Point mutations in a nanobody against a DUF1801 domain-containing protein

Target, a DUF1801 domain-containing protein from Bacteroidota: MNEALTGFYFQKTEPQQSCLLALRDIILNCHNSIEETLNYGMPLFTYKGKRLCYLWVDKKTQWPYILIVDGDKISHHALQTGNRARMKILPVDPNTDIQIEIIEEIMELAVSYKK

Starting nanobody, numbered sequentially along the chain: QVQLVESGGGLVQPGGSLRLSCAASGFTLSKYFMGWFRQDPGKEREFVAALGIKTGITAYADSVKGRFTISRDNAKNTLYLQMNNPKPEDTAVYYCARLTSFRFNSGSFTADYWGQGTQVTVSS

A model of the two together, with the target as the first chain:
Amino acid sequence: MNEALTGFYFQKTEPQQSCLLALRDIILNCHNSIEETLNYGMPLFTYKGKRLCYLWVDKKTQWPYILIVDGDKISHHALQTGNRARMKILPVDPNTDIQIEIIEEIMELAVSYKK
Amino acid sequence: QVQLVESGGGLVQPGGSLRLSCAASGFTLSKYFMGWFRQDPGKEREFVAALGIKTGITAYADSVKGRFTISRDNAKNTLYLQMNNPKPEDTAVYYCARLTSFRFNSGSFTADYWGQGTQVTVSS
């Protein structure tokens, strides 16, 4: 993890910090070709150089969320569109247990469209 | 067939050390969040430590933090718990588990597979 990414994750307070680090771990594990960088102040995950998703925190709810770049191409019951034209989000309540399989399902779908 | 088999338990003196092993078969251990739990007779199973998949993220119960270390050997498909400076309170049956949900900051975890357990006794 580079210095800029370390700054993003470790300046968060609990319960956000642990939640974001766990989500990072799950995302990076979904495929060996997934890489992480900082873009627009957010962790960006790429698959073979193509943008896959971001991690961010909603200012209003204070919940972490995964922002799926090609949200318009995938369908999953846990994804929310809100006011976004293309992207969808998976909000994660940091005071509840992370359901690993749900995140893995969404990431598998997102990767499949990046061939 | 998923199996988890713990070993390395036994009698240890306070201030000593012991290393527990959990041999996994039927799945690749490094692809799953894994944890160690322990249980006294008549009590609920208690979280001890968890290890992430890719990044080496760990969580520890406050009672063992700084004394126990969770790790794995991917080549041997084996999870470890290094128990340094054990105390009589650490006496329990220790289980390894494959996790399906968790909240790292609270020690809240659920698992779909458990081992049979290995007894650790810390003499008083």

All structures and effects on binding here are computational predictions, not measurements.

1. Under S108Y, predicted affinity for the target drops sharply. In the parent, the starting design, CDR3 residue Ser108 hydrogen-bonds to Asp97 in a target loop. The variant cannot be placed reliably on the target. Tyrosine also has a hydroxyl, but probably holds it too far out to replace that of serine.

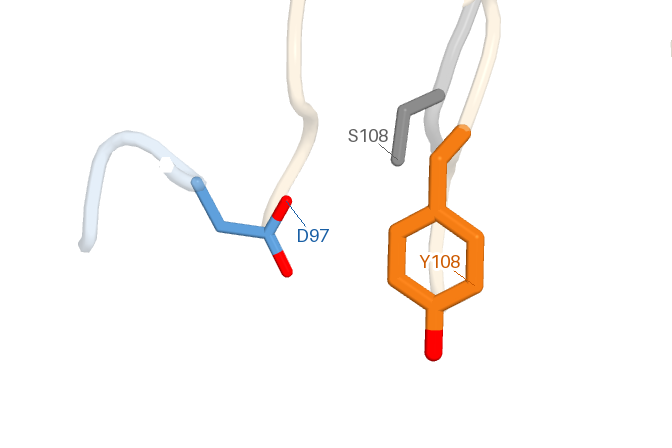
S108Y near target Asp97, with the old side chain gray, the new one orange and target residues blue. Only one of the repeated predictions is pictured each time, with dashes for its possible hydrogen bonds; some don't hold up in repeat predictions, and the text doesn't count them.

2. Owing to I53E, the modelled complex weakens greatly. Ile53, in CDR2, lies against target Asn29 and makes a backbone hydrogen bond to target Asp25, both helical residues. No dependable structure emerges with glutamate, whose charge may be unwelcome so close to an aspartate.

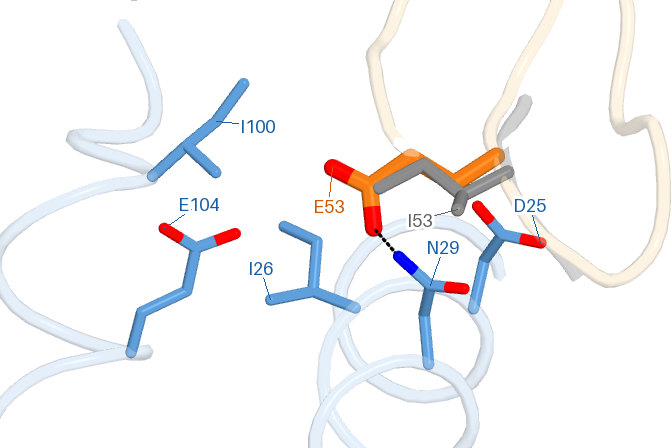
I53E with target Asp25, Ile26, Asn29, Ile100 and Glu104.

3. Grafting S101Y onto the parent severely loosens its predicted grip. Ser101, in CDR3, rests against target Gln99, and the variant's binding mode is uncertain. The serine sits between two binder residues that pair their backbones with the target's, so a bulky ring might disturb that alignment.

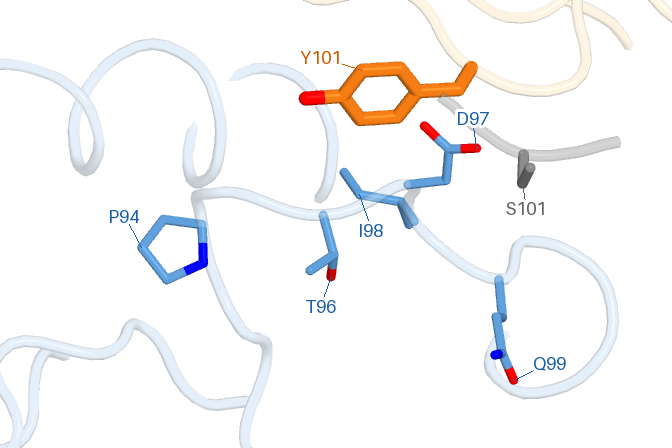
S101Y beside the target loop from Pro94 to Gln99.

4. After L99I, the binder is expected to hold the target far more loosely than the parent does. Leu99 of CDR3 only grazes target Ile100, yet this isomer leaves the model without a settled complex. So marginal a contact does not explain the loss. Branching next to the backbone may alter the shape of CDR3.

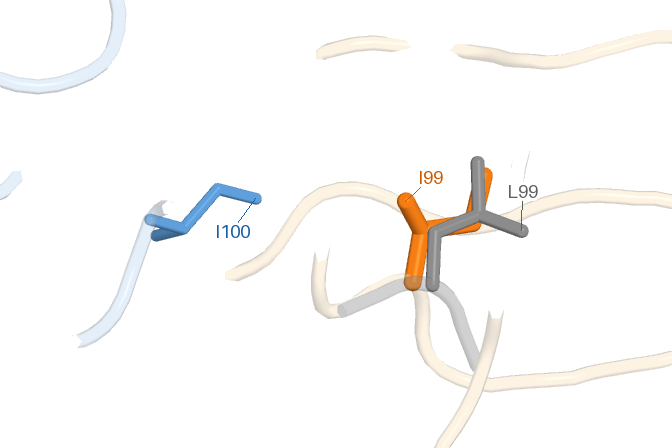
L99I near target Ile100.

5. The model estimates that I53R greatly diminishes binding. The parent's Ile53 contacts with target Asp25 and Asn29 give way to an unresolved interface. Arginine could in principle pair with the aspartate, but with both charges faring badly, the site more likely disfavors long, charged side chains in general.

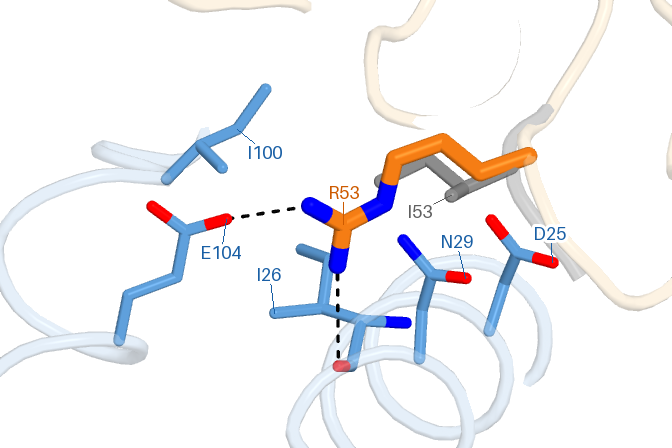
I53R with target Asp25, Ile26, Asn29, Ile100 and Glu104.

6. The sequence containing L99Y is predicted to bind with roughly unchanged tightness. Tyr99 skims target Ile100 as leucine does, while binder Phe102 loses its packing against target Ile98. Tyrosine, like leucine, branches farther from the backbone than isoleucine, which may be why it is tolerated. The parent stays.

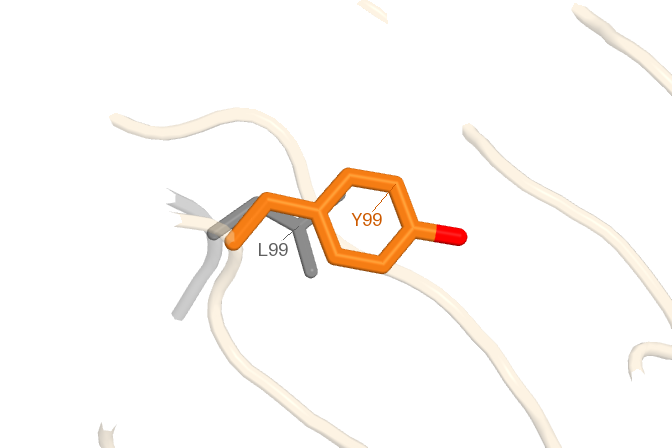
L99Y, with no target residue close enough to draw.

7. Under S108I, computed affinity falls steeply. Isoleucine cannot make the hydrogen bond from Ser108 to target Asp97, and no trustworthy arrangement of the two proteins is found. Together with the tyrosine variant, this suggests that the position needs a small polar side chain.

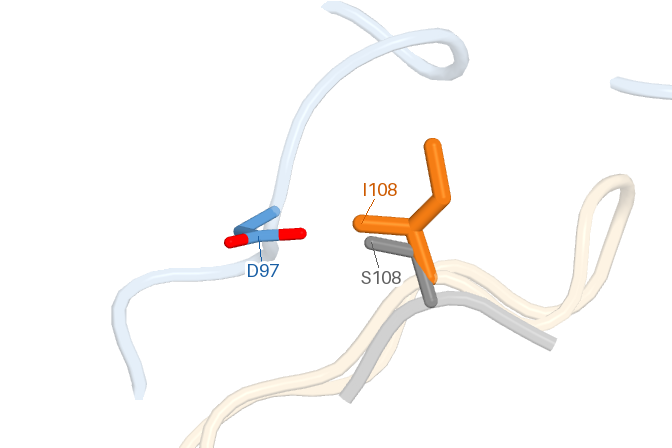
S108I near target Asp97.

8. Owing to L99G, the predicted complex becomes much weaker. Only a glancing contact between Leu99 and target Ile100 is at stake, but the variant has no well-defined position on the target. Residue 99 probably supports CDR3 itself: leucine and tyrosine can do this, whereas glycine may be too flexible and isoleucine the wrong shape.

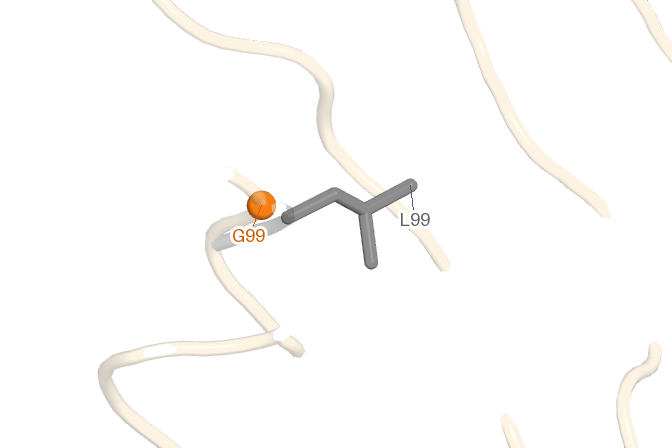
L99G laid onto the parent's pose, with no target residue close enough to draw.

9. Introducing F33L loosens the modelled grip drastically. Phe33, in CDR1, packs against target Asp25, Ile26 and Ile100, spanning separate helical segments. With leucine, the model cannot place the binder with any assurance. Hydrophobicity alone seems insufficient, and the broad aromatic ring may be needed to cover this surface.

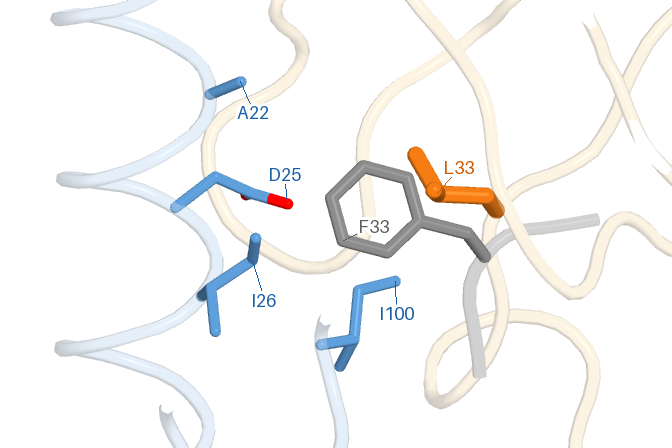
F33L with target Ala22, Asp25, Ile26 and Ile100.

10. After F102M, the binder is predicted to hold the target more tightly than the parent does. Phe102, in CDR3, packs against target Ala22, Ile98 and Ile100. Met102 trades Ala22 for Ile26, keeps both other isoleucines, and preserves the backbone-to-backbone hydrogen bond with Ile98. A flexible nonpolar chain plausibly fits among these branched residues better than a rigid ring. This variant becomes the parent.

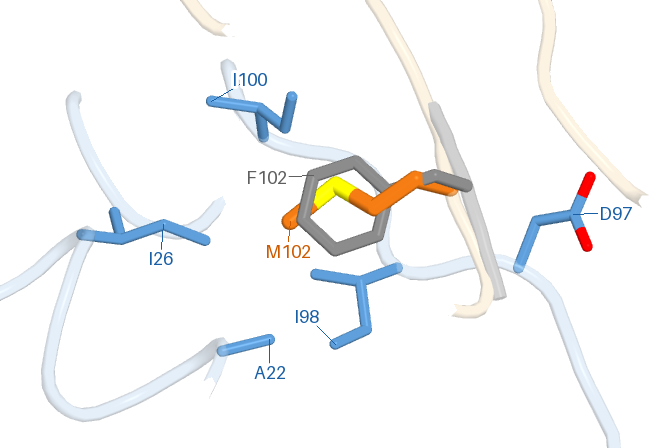
F102M with target Ala22, Ile26, Asp97, Ile98 and Ile100.

11. By the model's estimate, N105Y leaves binding essentially unchanged. Asn105 of CDR3 touches target Pro15 and Ser18, whereas Tyr105 touches Glu14 and Pro15. Binder Ser101 also gains a hydrogen bond to target Asp97. Aromatic rings often sit well against proline, but this exchange brings no evident benefit and is not kept.

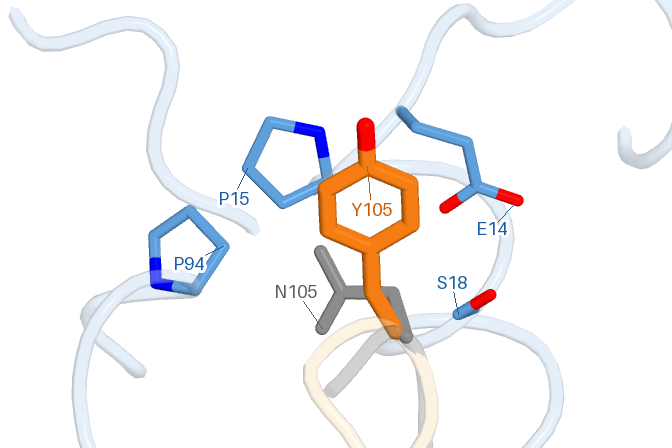
N105Y with target Glu14, Pro15, Ser18 and Pro94.

12. The sequence containing I53P binds far more tightly in the prediction. Pro53 keeps the packing against target Asn29 and now packs against target Asp25 in place of the old backbone hydrogen bond. Meanwhile, the backbone of CDR1 residue Lys31 gains a hydrogen bond to Asn29. Compact and uncharged, unlike glutamate or arginine, proline may fit the helix closely while stiffening CDR2 in a suitable shape. The new parent carries F102M and I53P.

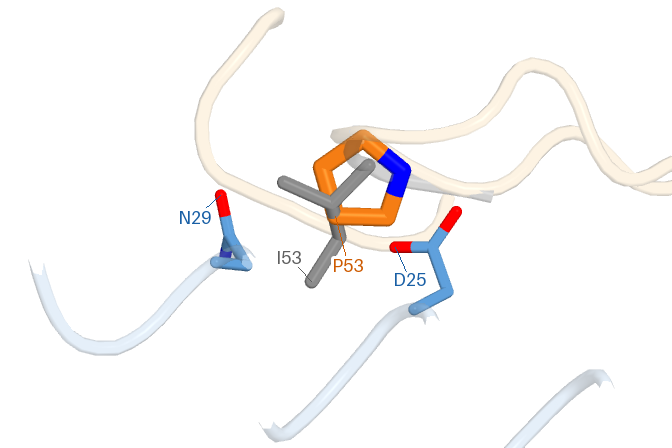
I53P with target Asp25 and Asn29.

13. Under N105Y, now on the Pro53 parent, predicted affinity holds about steady. Asn105 touches target Pro15, and tyrosine again reaches Glu14 as well. A neutral result in both backgrounds suggests that extra contact here is worth little. Asparagine remains.

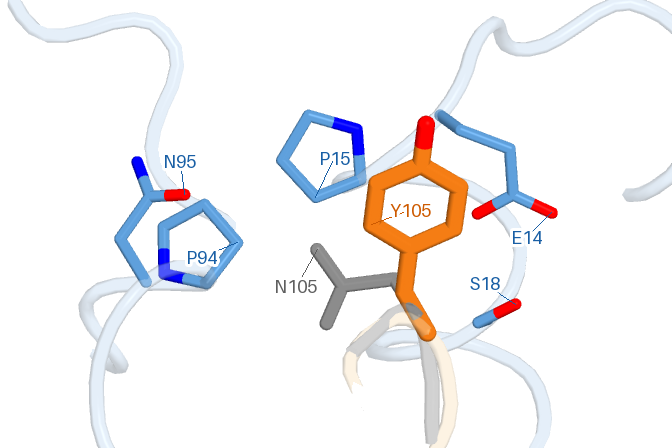
N105Y with target Glu14, Pro15, Ser18, Pro94 and Asn95.

14. Owing to G52T, the computed complex weakens severely. Gly52, in CDR2, just brushes target Asp25, and the threonine variant yields no credible binding geometry. A branched side chain may crowd the approach to the helix or distort the loop leading into Pro53.

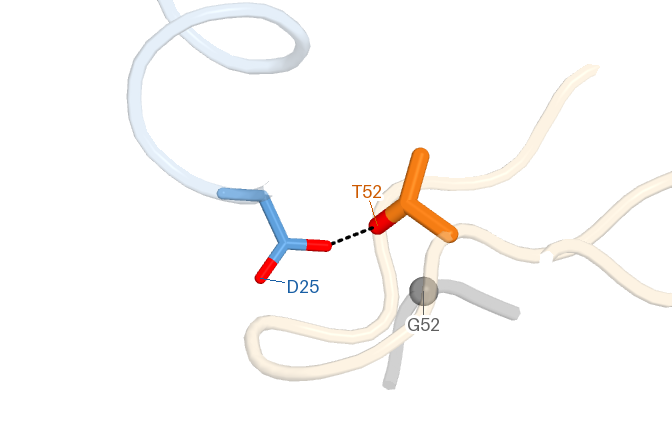
G52T near target Asp25.

15. Placing T100V in the parent leaves its predicted grip much the same. Binder Thr100, in CDR3, makes a backbone-to-backbone hydrogen bond with target Ile100, and valine preserves it. The two side chains have nearly the same shape, so the hydroxyl appears dispensable. With no gain, threonine stays.

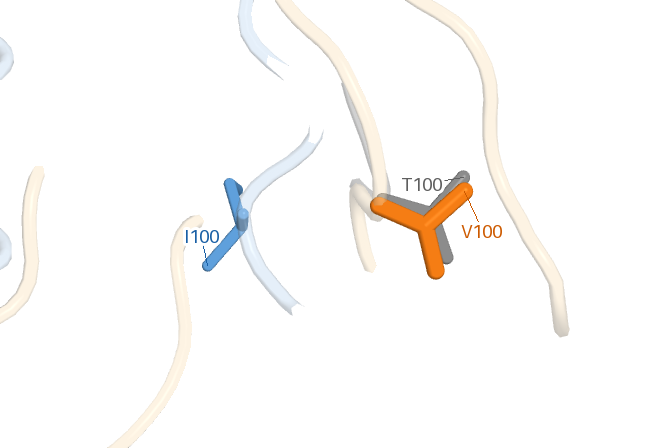
T100V beside target Ile100.

16. After S101D, the modelled hold on the target is much looser than the parent's. Asp101 still packs against target Gln99, as serine does, but also presses against target Asp97. Repulsion between the neighboring carboxylates is the likely cost, a different problem from the bulk of tyrosine at this position.

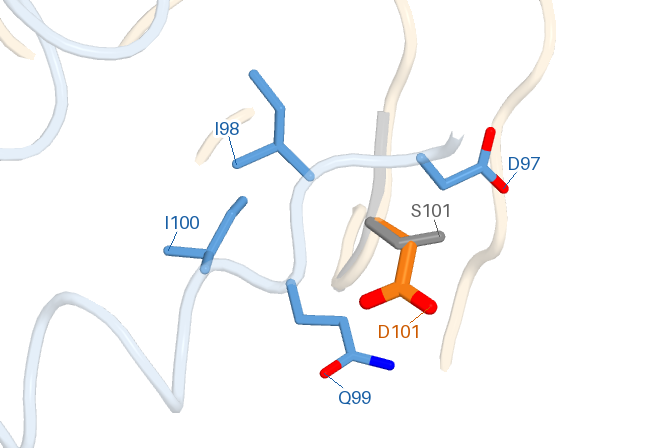
S101D with target Asp97, Ile98, Gln99 and Ile100.

17. The model estimates that S101K makes little difference to binding. Lys101 retains serine's contact with target Gln99, and binder Met102 gains packing against target Ala22. No salt bridge to target Asp97 appears. Slender and positive, lysine presumably avoids both the crowding of tyrosine and the repulsion of aspartate. The parent is retained.

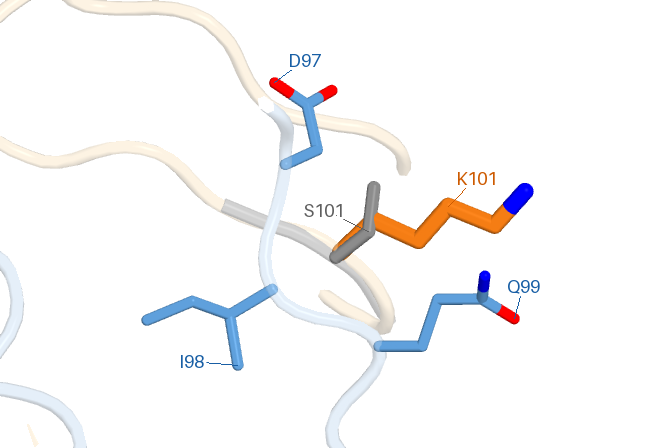
S101K with target Asp97, Ile98 and Gln99.

18. The sequence containing I57Q is expected to bind far more loosely. Ile57, in CDR2, covers Leu21, Ala22 and Asp25 on the target helix. Gln57 packs against Leu21 alone and hydrogen-bonds to the target backbone at Ser18 and Ala22. Helical backbone groups are mostly bonded already, so these new links probably do not repay the lost nonpolar packing.

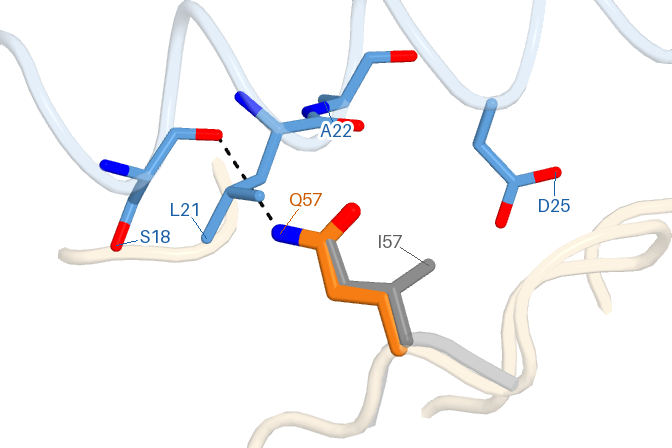
I57Q with target Ser18, Leu21, Ala22 and Asp25.

19. Under T100H, predicted affinity goes down steeply. Binder His100 keeps threonine's backbone hydrogen bond with target Ile100, so the contacts do not account for the drop. Since valine is tolerated, the position may prefer a small, beta-branched residue that favors an extended backbone.

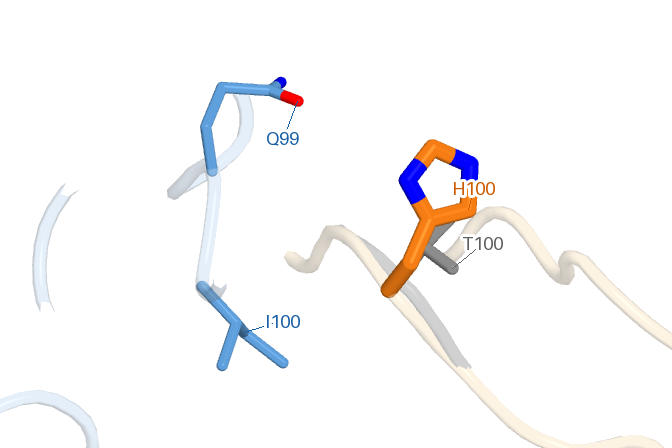
T100H with target Gln99 and Ile100.

The best design overall is variant 12, which combines F102M with I53P and is predicted to bind far better than the starting nanobody, through a confidently modelled interface.

Final sequence: QVQLVESGGGLVQPGGSLRLSCAASGFTLSKYFMGWFRQDPGKEREFVAALGPKTGITAYADSVKGRFTISRDNAKNTLYLQMNNPKPEDTAVYYCARLTSMRFNSGSFTADYWGQGTQVTVSS

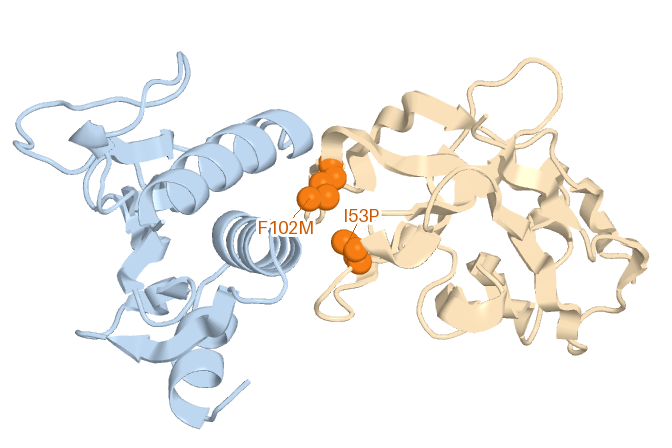
The final complex, with the target pale blue, the binder pale orange and the mutated side chains, Pro53 and Met102, as orange spheres.

Along the target helix from Leu21 to Asn29, the predictions favor a close fit by CDR2: glycine at binder position 52, proline at 53 and nonpolar isoleucine at 57. Binder Lys54 and Thr55 hydrogen-bond to target Asp25, and Lys31 to target Asn29, though none of these is varied. Over target Ile26 and Ile100, the preferred pair is aromatic Phe33 and flexible, nonpolar Met102.

Along the target stretch from Asn95 to Ile100, the models favor backbone pairing through binder residues 100 and 102, with threonine or valine at 100 and leucine or tyrosine supporting the loop at 99. Target Asp97 takes a hydrogen bond from the small Ser108 and a salt bridge from Arg103, which is also untested. Binder position 101 accepts serine or lysine, and 105 accepts asparagine or tyrosine.

The predictions argue against long, charged residues at binder position 53, a negative charge or bulky ring at 101, and larger residues at 52, 100 or 108. They also disfavor isoleucine or glycine at 99, shrinking the ring at 33 to leucine, and trading the nonpolar packing at 57 for hydrogen bonds.